Reshaping a nanobody against CcmA

Our starting design is a nanobody of 117 residues, modelled against the cell shape determination protein CcmA from Bacillales, possibly just one domain of it. Every structure and effect you will meet is a prediction, and none rests on a binding measurement.

Here is the target: MDTQARHNLVISGIGSAAGGTYQNLNVQGVAKVHGDVDCVLCLVEGVVEVNGNVKVQTMHIRGKAKIRGHVLGEDVKVDGELTIAGNCEAEKFDVAGGFVIDGLLNAGQISIRLHGRAKVREIGGEQIRVEGGPRFGLFKRGRTLSVDSVEGDDVYLEYTKARAVRGNKVNIGPGCEIDLVEYRTDFQQAKEAKITSSQRV

And here is the starting nanobody: EVQLVESGGGLVQTGGSLRLSCTASGSIFGLYEMGWYRQVPGTQYELVAGIDLADDTDYEDSVKGRFTISRDNAKNTLYLQMNSLKPEDTGMYYCAGYSVSEESTSWGQGTQVTVSS

The two are predicted to dock like this:
């Protein structure tokens, strides 16, 4: 195995490609990729569906992405809508919009700005921040993250429905419904947050 | 910034139907929360129908069951199917898109819908 330069894949307009190993995967339009993708940089402006797993250093989506496998990366940034059928593991996870992850979301830094509905089974991380995005008059419905459990070091949540939230410092903002909060050093909640029980651990 | 161009307006009798189209140039619809607004003479702009990034839809109460919003991301086109039109539906109809990444709204020039008695 020698050190060969990875090749670029560019899809403009409407197209499809096989999975593979790439340096840059650049989509400007609507693309379907059949198979696993291993790339350094995945940039999408538009709509992409990957029928496989995605391994990246940087994945930056402006639009809509459906991943039918797992995502493993360092920096994952999405402005729009993200669907992952498996797990998502990253160092940074930054989504503005909405998402559905059928499995686990695990990342060191998690920043979510909700513009609609989001759902994931469990969230694990170090720094976890979930905020409501700007509300414009285009829609009457609210912004909501649904999750079974959240576990981190510093946790700030808005508009989140969860069974359990665990952390060292836990700050619960408006719009939350949480059955159980467990915290080690600090716990704060907004007046309107609905928390069934909380305890220091 | 995206440019939005509406088409499909016109004059129609009460009870008739029209289909409005809004085509985006230079941008991909997957980036935008999209909607149709209207301005009925003597009123403020009102949201008629919206479609979010997950393709969930919402409607103003007076058009529920009569109007249907949809989009085709591959064609960068947003649609509004308007059935059972009434004179009070008369107005200028605008396509609008909100970009989550730019946190800004783009507007089309509008297309006139006139419903005669």
């Amino acid at each position: 195995m020698d050190t060969q330069a990875r090749h670029n894949l560019v899809i403009s307009g409407i197209g499809s490609a096989a999975g593979g190993t790439y340096q840059n995967l650049n989509v400007q339009g609507v693309a379907k990729v059949h198979g696993d993708v291993d790339c350094v940089l995945c940039l999408v402006e538009g709509v992409v569906e990957v029928n496989g797993n995605v391994k990246v250093q940087t994945m930056h989506i402006r639009g809509k992405a459906k991943i039918r496998g797992h995502v493993l990366g360092e920096d994952v940034k999405v402005d729009g809508e993200l669907t992952i059928a498996g797990n998502c593991e990253a160092e940074k996870f930054d989504v503005a919009g909405g998402f559905v992850i059928d499995g686990l979301l695990n990342a060191g830094q998690i920043s979510i700005r909700l513009h609609g509905r989001a759902k994931v089974r469990e969230i694990g991380g170090e720094q976890i921040r979930v905020e409501g995005g700007p509300r414009f008059g285009l829609f009457k419905r609210g912004r909501t993250l649904s999750v079974d459990s959240v576990e981190g070091d510093d946790v700030y949540l808005e508009y989140t429905k969860a069974r359990a939230v665990r952390g060292n410092k836990v700050n619960i903002g408006p719009g939350c419904e949480i059955d159980l909060v467990e915290y080690r050093t600090d716990f704060q909640q907004a007046k309107e947050a609905k928390i069934t029980s909380s305890q220091r651990v | 910034e995206v440019q939005l161009v509406e088409s499909g307006g016109g004059l129609v009798q009460t009870g008739g139907s029209l289909r409005l189209s809004c085509t985006a140039s230079g941008s991909i619809f997957g980036l935008y929360e999209m909607g149709w607004y209207r301005q009925v003479p003597g009123t403020q702009y009102e949201l008629v129908a919206g479609i979010d990034l997950a393709d969930d839809t919402d409607y103003e109460d007076s058009v529920k069951g009569r109007f249907t919003i949809s989009r085709d991301n591959a064609k960068n086109t947003l649609y509004l199917q308007m059935n059972s039109l009434k004179p009070e539906d008369t107005g200028m109809y605008y396509c609008a898109g909100y970009s989550v990444s730019e946190e800004s709204t783009s507007w089309g020039q509008g297309t006139q819908v006139t419903v005669s008695s």

We number sequentially along each chain, without an antibody numbering scheme. The nanobody sits across the target's strands and a loop running from P134 to R141. Its CDR1 rests near target G46 and G63. Its CDR2 offers acids, with D52, D55 and D56 pairing with target R141, K64 and R117, respectively. CDR3 reaches target R62, D79, A96 and H115, while framework residues Y37 and L47 lean on the loop around L138. Each step makes a swap or two in the nanobody and compares the result with the parent sequence, meaning the best design so far.

We begin with D58E in CDR2, which leaves predicted binding about the same. The aspartate lies against target K140 and hydrogen bonds to its backbone. The longer glutamate instead touches target F139 and forms a salt bridge with R141. One polar interaction seems to pay for another, and we keep D58.

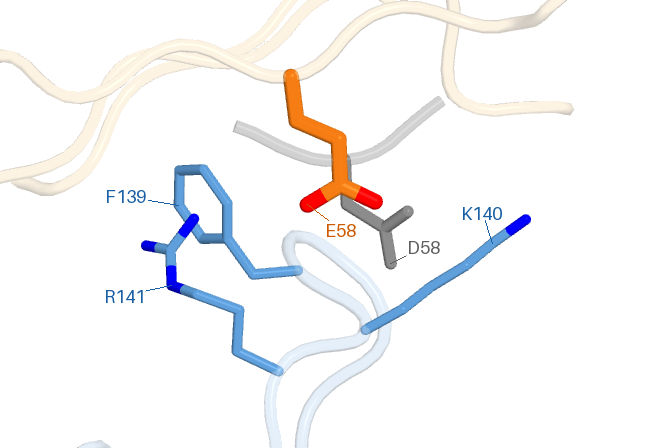
D58E beside F139, K140 and R141, with the old side chain in gray, the new one in orange and target residues in blue. These views use one predicted model apiece and draw its polar contacts as dashes; the description keeps to bonds found in a majority of the models.

Next comes G50T, also in CDR2, with no appreciable change in expected affinity. Glycine only grazes target L138 and F139, whereas threonine has a side chain to set against F139. Meanwhile, nanobody D58 loses its hydrogen bond to the target's K140 backbone, which may cancel the benefit. Glycine stays.

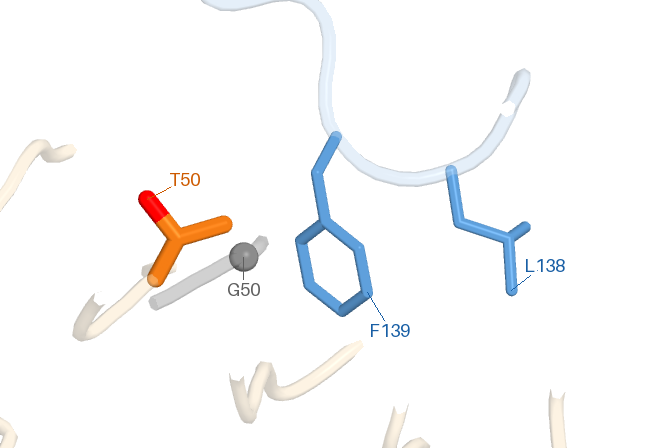
G50T with target residues L138 and F139.

E103Q, in CDR3, performs on a par with the parent sequence in silico. The glutamate has no consistent partner here, and the neutral glutamine merely brushes target R113. Although nanobody D58 picks up contact with target F139, removing this charge appears to matter little, and we leave the swap behind.

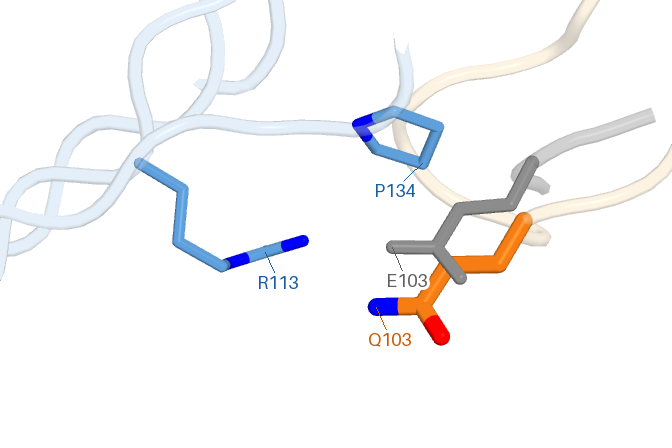
E103Q with target residues R113 and P134.

With I51V in CDR2, predicted binding is again level. Both branched, hydrophobic side chains only skim target F139, so trimming a carbon leaves the interface much as it was. We retain isoleucine.

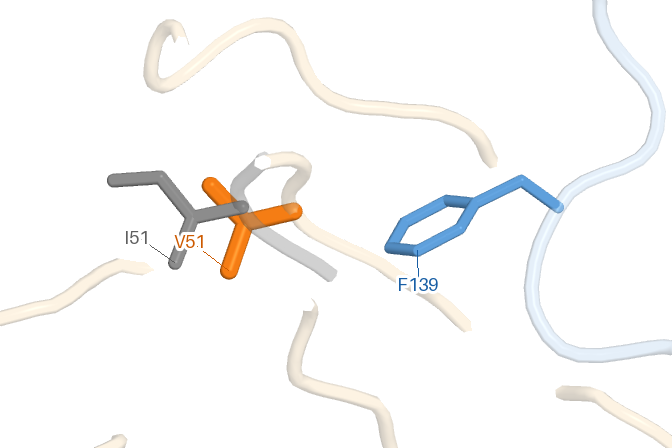
I51V with target residue F139.

The pair G50Q+D58E is predicted to bind about as tightly as the parent sequence. Glutamine settles against target F139, as threonine did, but E58 makes only glancing contact with target K140 and lacks the aspartate's backbone hydrogen bond. Once more, added bulk at nanobody position 50 comes with a looser hold on K140. Neither swap is kept.

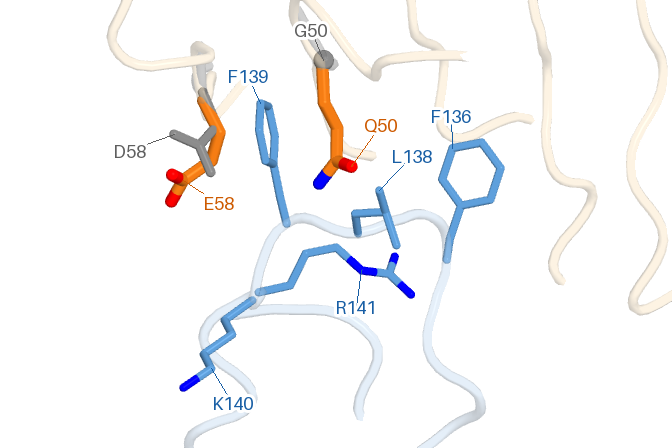
G50Q+D58E with the target loop residues F136, L138, F139, K140 and R141.

Now take V100P in CDR3, which is expected to enhance affinity. Valine lies against target A96 and H115, and proline keeps only H115, so the local contacts do not explain the gain. The wider interface shifts, however. In CDR1, S27, F29 and Y32 gain contact with target E45, G46 and G80, respectively. Nanobody L31 leaves target R62 and G63, and nanobody S101 loses its hydrogen bond to R62. Proline restricts the backbone, so it may hold CDR3 in a shape that seats the neighbouring loop better. V100P enters the parent sequence.

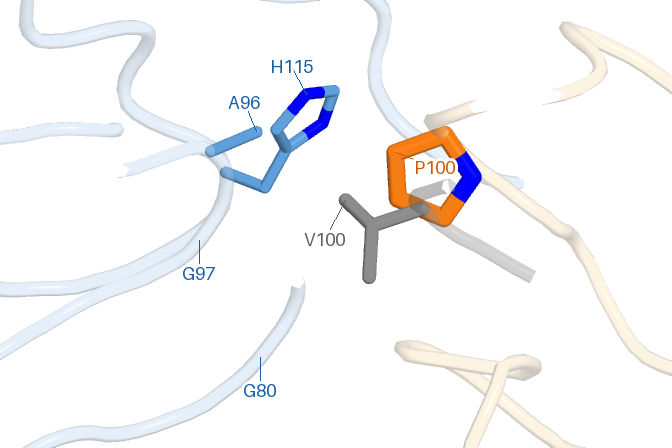
V100P with target residues G80, A96, G97 and H115.

Next door, S101A makes predicted binding far weaker. The serine in this parent sequence only grazes target R62 and D79, yet the alanine variant has no reliable modelled pose. Such faint contacts cannot explain so large a loss from removing a hydroxyl group. We hold on to serine.

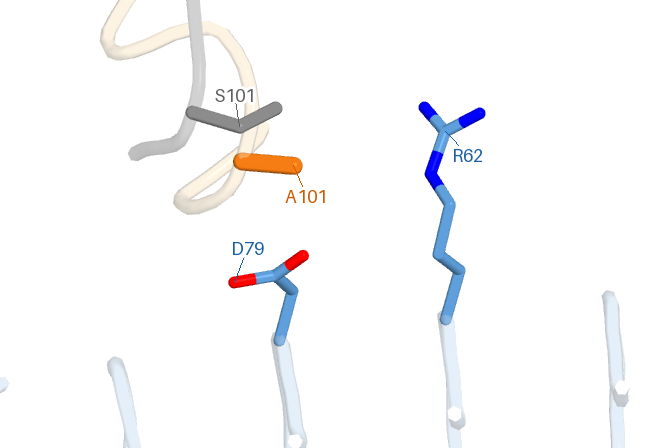
S101A with target residues R62 and D79.

L53W+T105S underperforms badly in silico. In the parent sequence, CDR2's L53 fits against target G63, G80 and E81, with its backbone hydrogen bonded to target K64, while CDR3's T105 touches target F136. The variant yields no trustworthy pose. Tryptophan may be too bulky for a site so close to the target's backbone, but serine also removes a methyl group near F136, and we cannot separate the effects. Both are dropped.

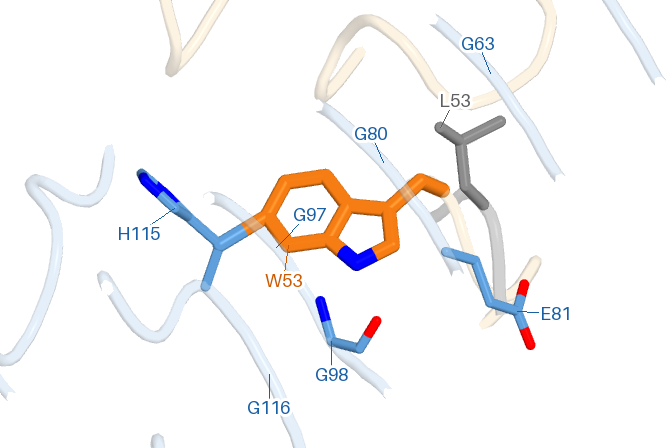
L53W with target residues G63, G80, E81, G97, G98, H115 and G116.

For Y98F in CDR3, expected affinity hardly moves. Tyrosine rests on target H115, P134 and F136, and phenylalanine keeps the latter two. Around it, nanobody E33, Y37 and A96 lose contact with target F136, while Y37 finds target L138 and nanobody E103 finds P134. The ring appears to do the job without its hydroxyl, but with nothing gained, tyrosine remains.

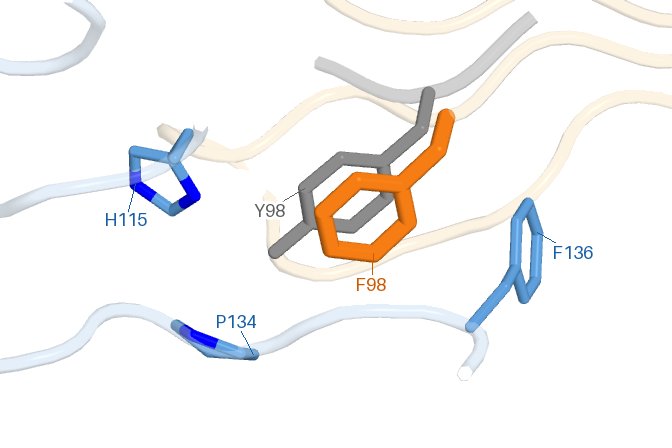
Y98F with target residues H115, P134 and F136.

Turning to CDR1, F29V+E33Q is predicted to bind more tightly. Phenylalanine spreads across target E45, G46 and V47, whereas the smaller valine sits on G46 and G63, and nanobody S27 lets go of E45. At position 33, glutamate forms a salt bridge with target R135, hydrogen bonds to the F136 backbone and touches F136 and F139. Glutamine exchanges these for a hydrogen bond to the backbone of target H115.

A compact side chain may suit the flat surface that glycines create, and an amide can donate a hydrogen bond where a carboxylate cannot. Either could help, but neither swap is tested alone, so the credit belongs to the pair. Both go forward.

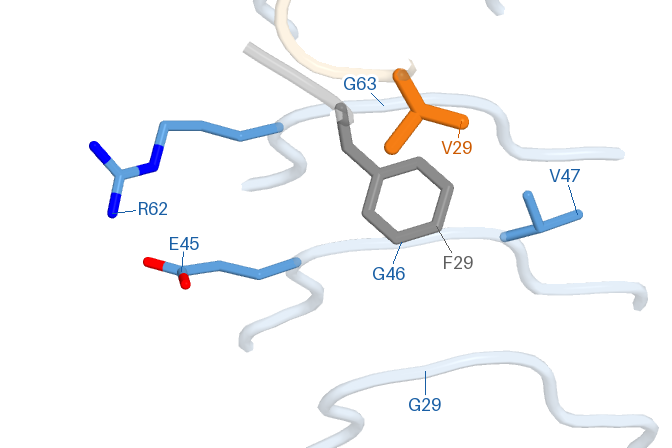
F29V with target residues E45, G46, V47, R62 and G63.

On this updated parent sequence, Y98F leaves predicted binding essentially unchanged. This time phenylalanine preserves the tyrosine's contacts with target H115, P134 and F136, and nanobody T105 gains contact with F136. That supports the idea that the hydroxyl is dispensable, though again we keep tyrosine.

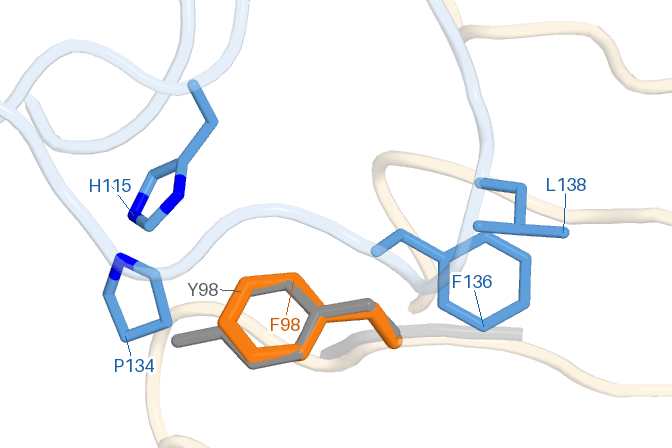
Y98F with target residues H115, P134, F136 and L138.

D58E+P100R is expected to reduce affinity sharply. Beforehand, D58 lightly touches target F139, K140 and R141, and P100 rests on target H115. Afterward, no dependable pose emerges. Since D58E was neutral earlier, suspicion falls on arginine, which gives up proline's rigidity and could bring a long, positive side chain close to target R113. That remains an inference, and we discard both swaps.

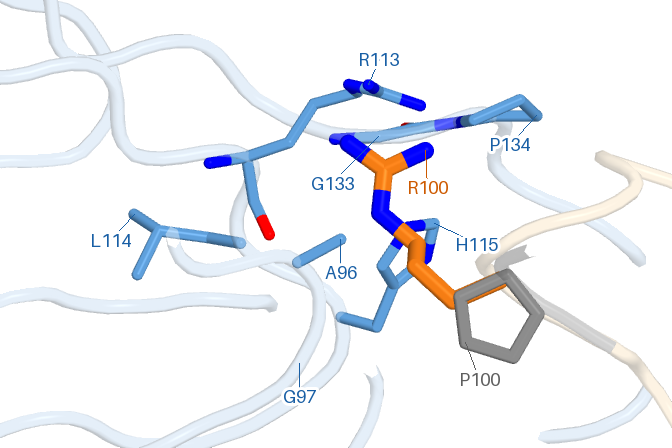
P100R laid onto the parent sequence's pose, with target residues A96, G97, R113, L114, H115, G133 and P134.

In silico, T57G+T105S roughly ties with the parent sequence. T57 in CDR2 has no regular target contact, while glycine there makes a backbone hydrogen bond to target R141. Serine at 105 loses threonine's faint touch on target F136, and nanobody Y98 slips off target H115. Neither swap is retained. Still, T105S is tolerated here, which makes tryptophan the likelier cause of the loss with L53W+T105S, although the parent sequence has changed since then.

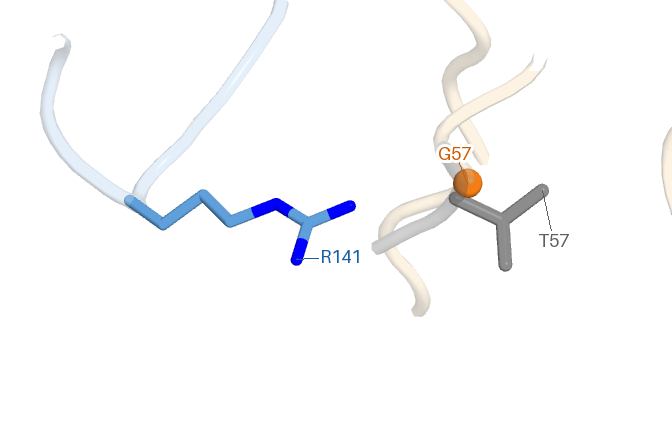
T57G with target residue R141.

We return to D58E alone, and predicted binding is neither stronger nor weaker. Where aspartate skims the target loop, glutamate lies against F139 and K140 and hydrogen bonds to the backbones of K140 and R141. Elsewhere, nanobody S101 loses contact with target D79. A busier local interface thus need not improve the prediction, and D58 stays. The result also strengthens the case against arginine in D58E+P100R.

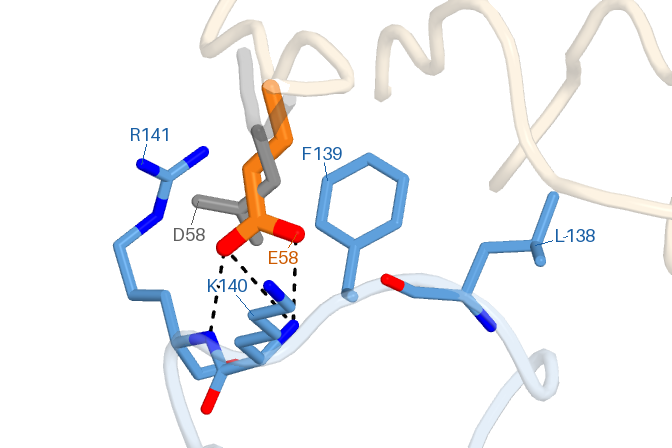
D58E with target residues L138, F139, K140 and R141.

With D56V+G97L, the nanobody is predicted to bind much more weakly. D56 in CDR2 forms a salt bridge with target R117, which valine cannot make. G97 in the nanobody's CDR3 has no steady partner on the target, but leucine there could crowd the base of the loop. The variant has no convincing pose, and either swap might be responsible. We keep neither.

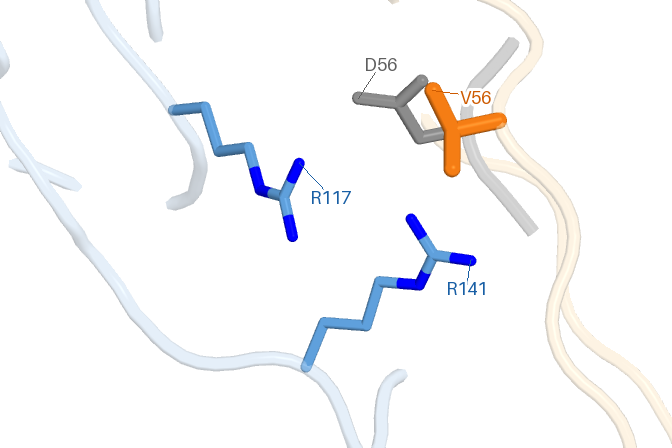
D56V with target residues R117 and R141.

S101A, now alongside V29 and Q33, outperforms the parent sequence in silico. Serine touches target D79, while alanine fits against both D79 and R62. Nanobody P100 also gains contact with target A96, although nanobody L53 loses some contact with target K64. Recall that this very swap caused a large predicted loss before CDR1 changed. Perhaps the altered CDR1 seats CDR3 so that a methyl group fits snugly, making alanine's value dependent on its surroundings. We carry S101A forward.

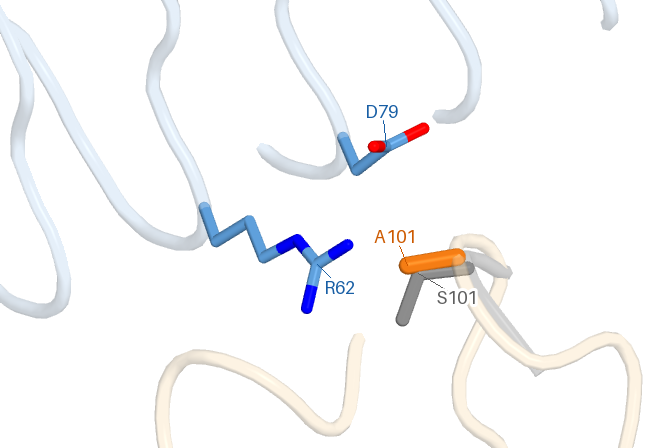
S101A with target residues R62 and D79.

After P100G, predicted binding is far weaker. Proline rests on target A96 and H115, whereas glycine scarcely reaches H115. Nanobody Y32 shifts toward target D79 and A96, bonding to the A96 backbone but losing its hydrogen bond to target E81 and its contact with G116. Nanobody A101 also parts from target R62. Glycine offers neither a side chain nor backbone restraint, and the results with valine and arginine likewise suggest that this position wants something compact and rigid. Proline stays.

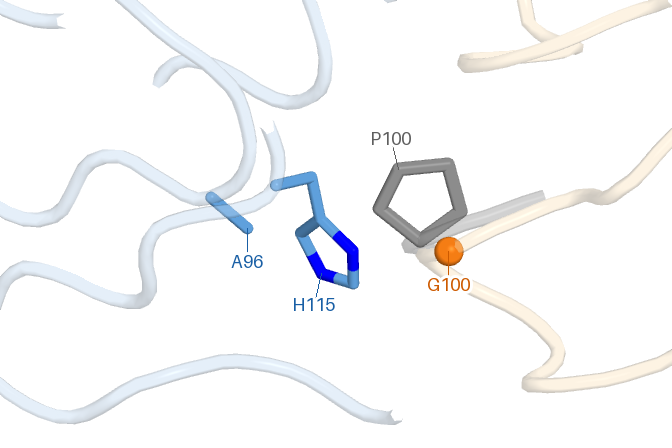
P100G with target residues A96 and H115.

The best design overall is therefore F29V+E33Q+V100P+S101A. It is predicted to bind much more tightly than the starting nanobody, with moderate confidence in the modelled interface.

Here is its sequence: EVQLVESGGGLVQTGGSLRLSCTASGSIVGLYQMGWYRQVPGTQYELVAGIDLADDTDYEDSVKGRFTISRDNAKNTLYLQMNSLKPEDTGMYYCAGYSPAEESTSWGQGTQVTVSS

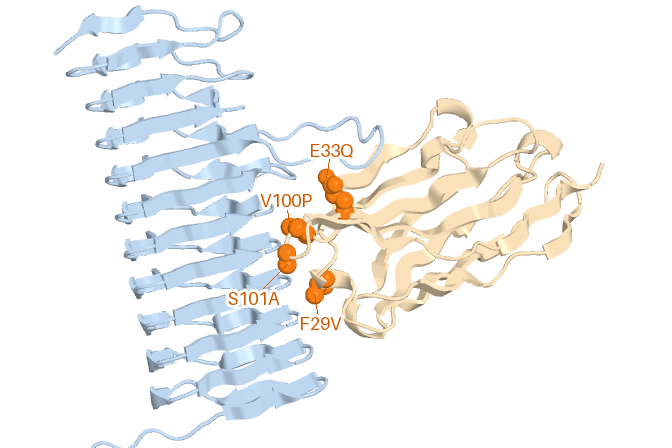
The whole final complex, with the target in pale blue, the nanobody in pale orange and the side chains that differ from the start as orange spheres.

So what does this target want from a binder? The predictions most clearly favor proline at nanobody position 100, against target A96 and H115. They favor V29 and Q33 as a pair, with the compact valine on target G46, V47 and G63 and the amide bonded to the H115 backbone. They favor alanine at 101, beside target R62 and D79, but only with that revised CDR1.

Around these positions, the modelled interface relies on aromatic rings and acids. Nanobody Y32, never itself swapped, covers the glycine-rich target surface around G80, G97 and G116 and bonds to E81, with nanobody L53 alongside. Tyrosine or phenylalanine serves at 98 against target P134 and F136, while framework Y37 and L47 meet target F136 and L138. Nanobody D55, D56 and E103 pair with target K64, R117 and R113, respectively, though neutralizing E103 made little difference in the starting design.

The predictions offer no reward for the swaps tried at nanobody positions 50, 51, 57 and 58, near the target's F139 to R141 stretch. They argue against glycine at 100 and, less directly, against arginine there, tryptophan at 53 and the combination D56V+G97L. Above all, they favor a compact, restrained CDR3, with each side chain chosen in the context of the CDR1 beside it.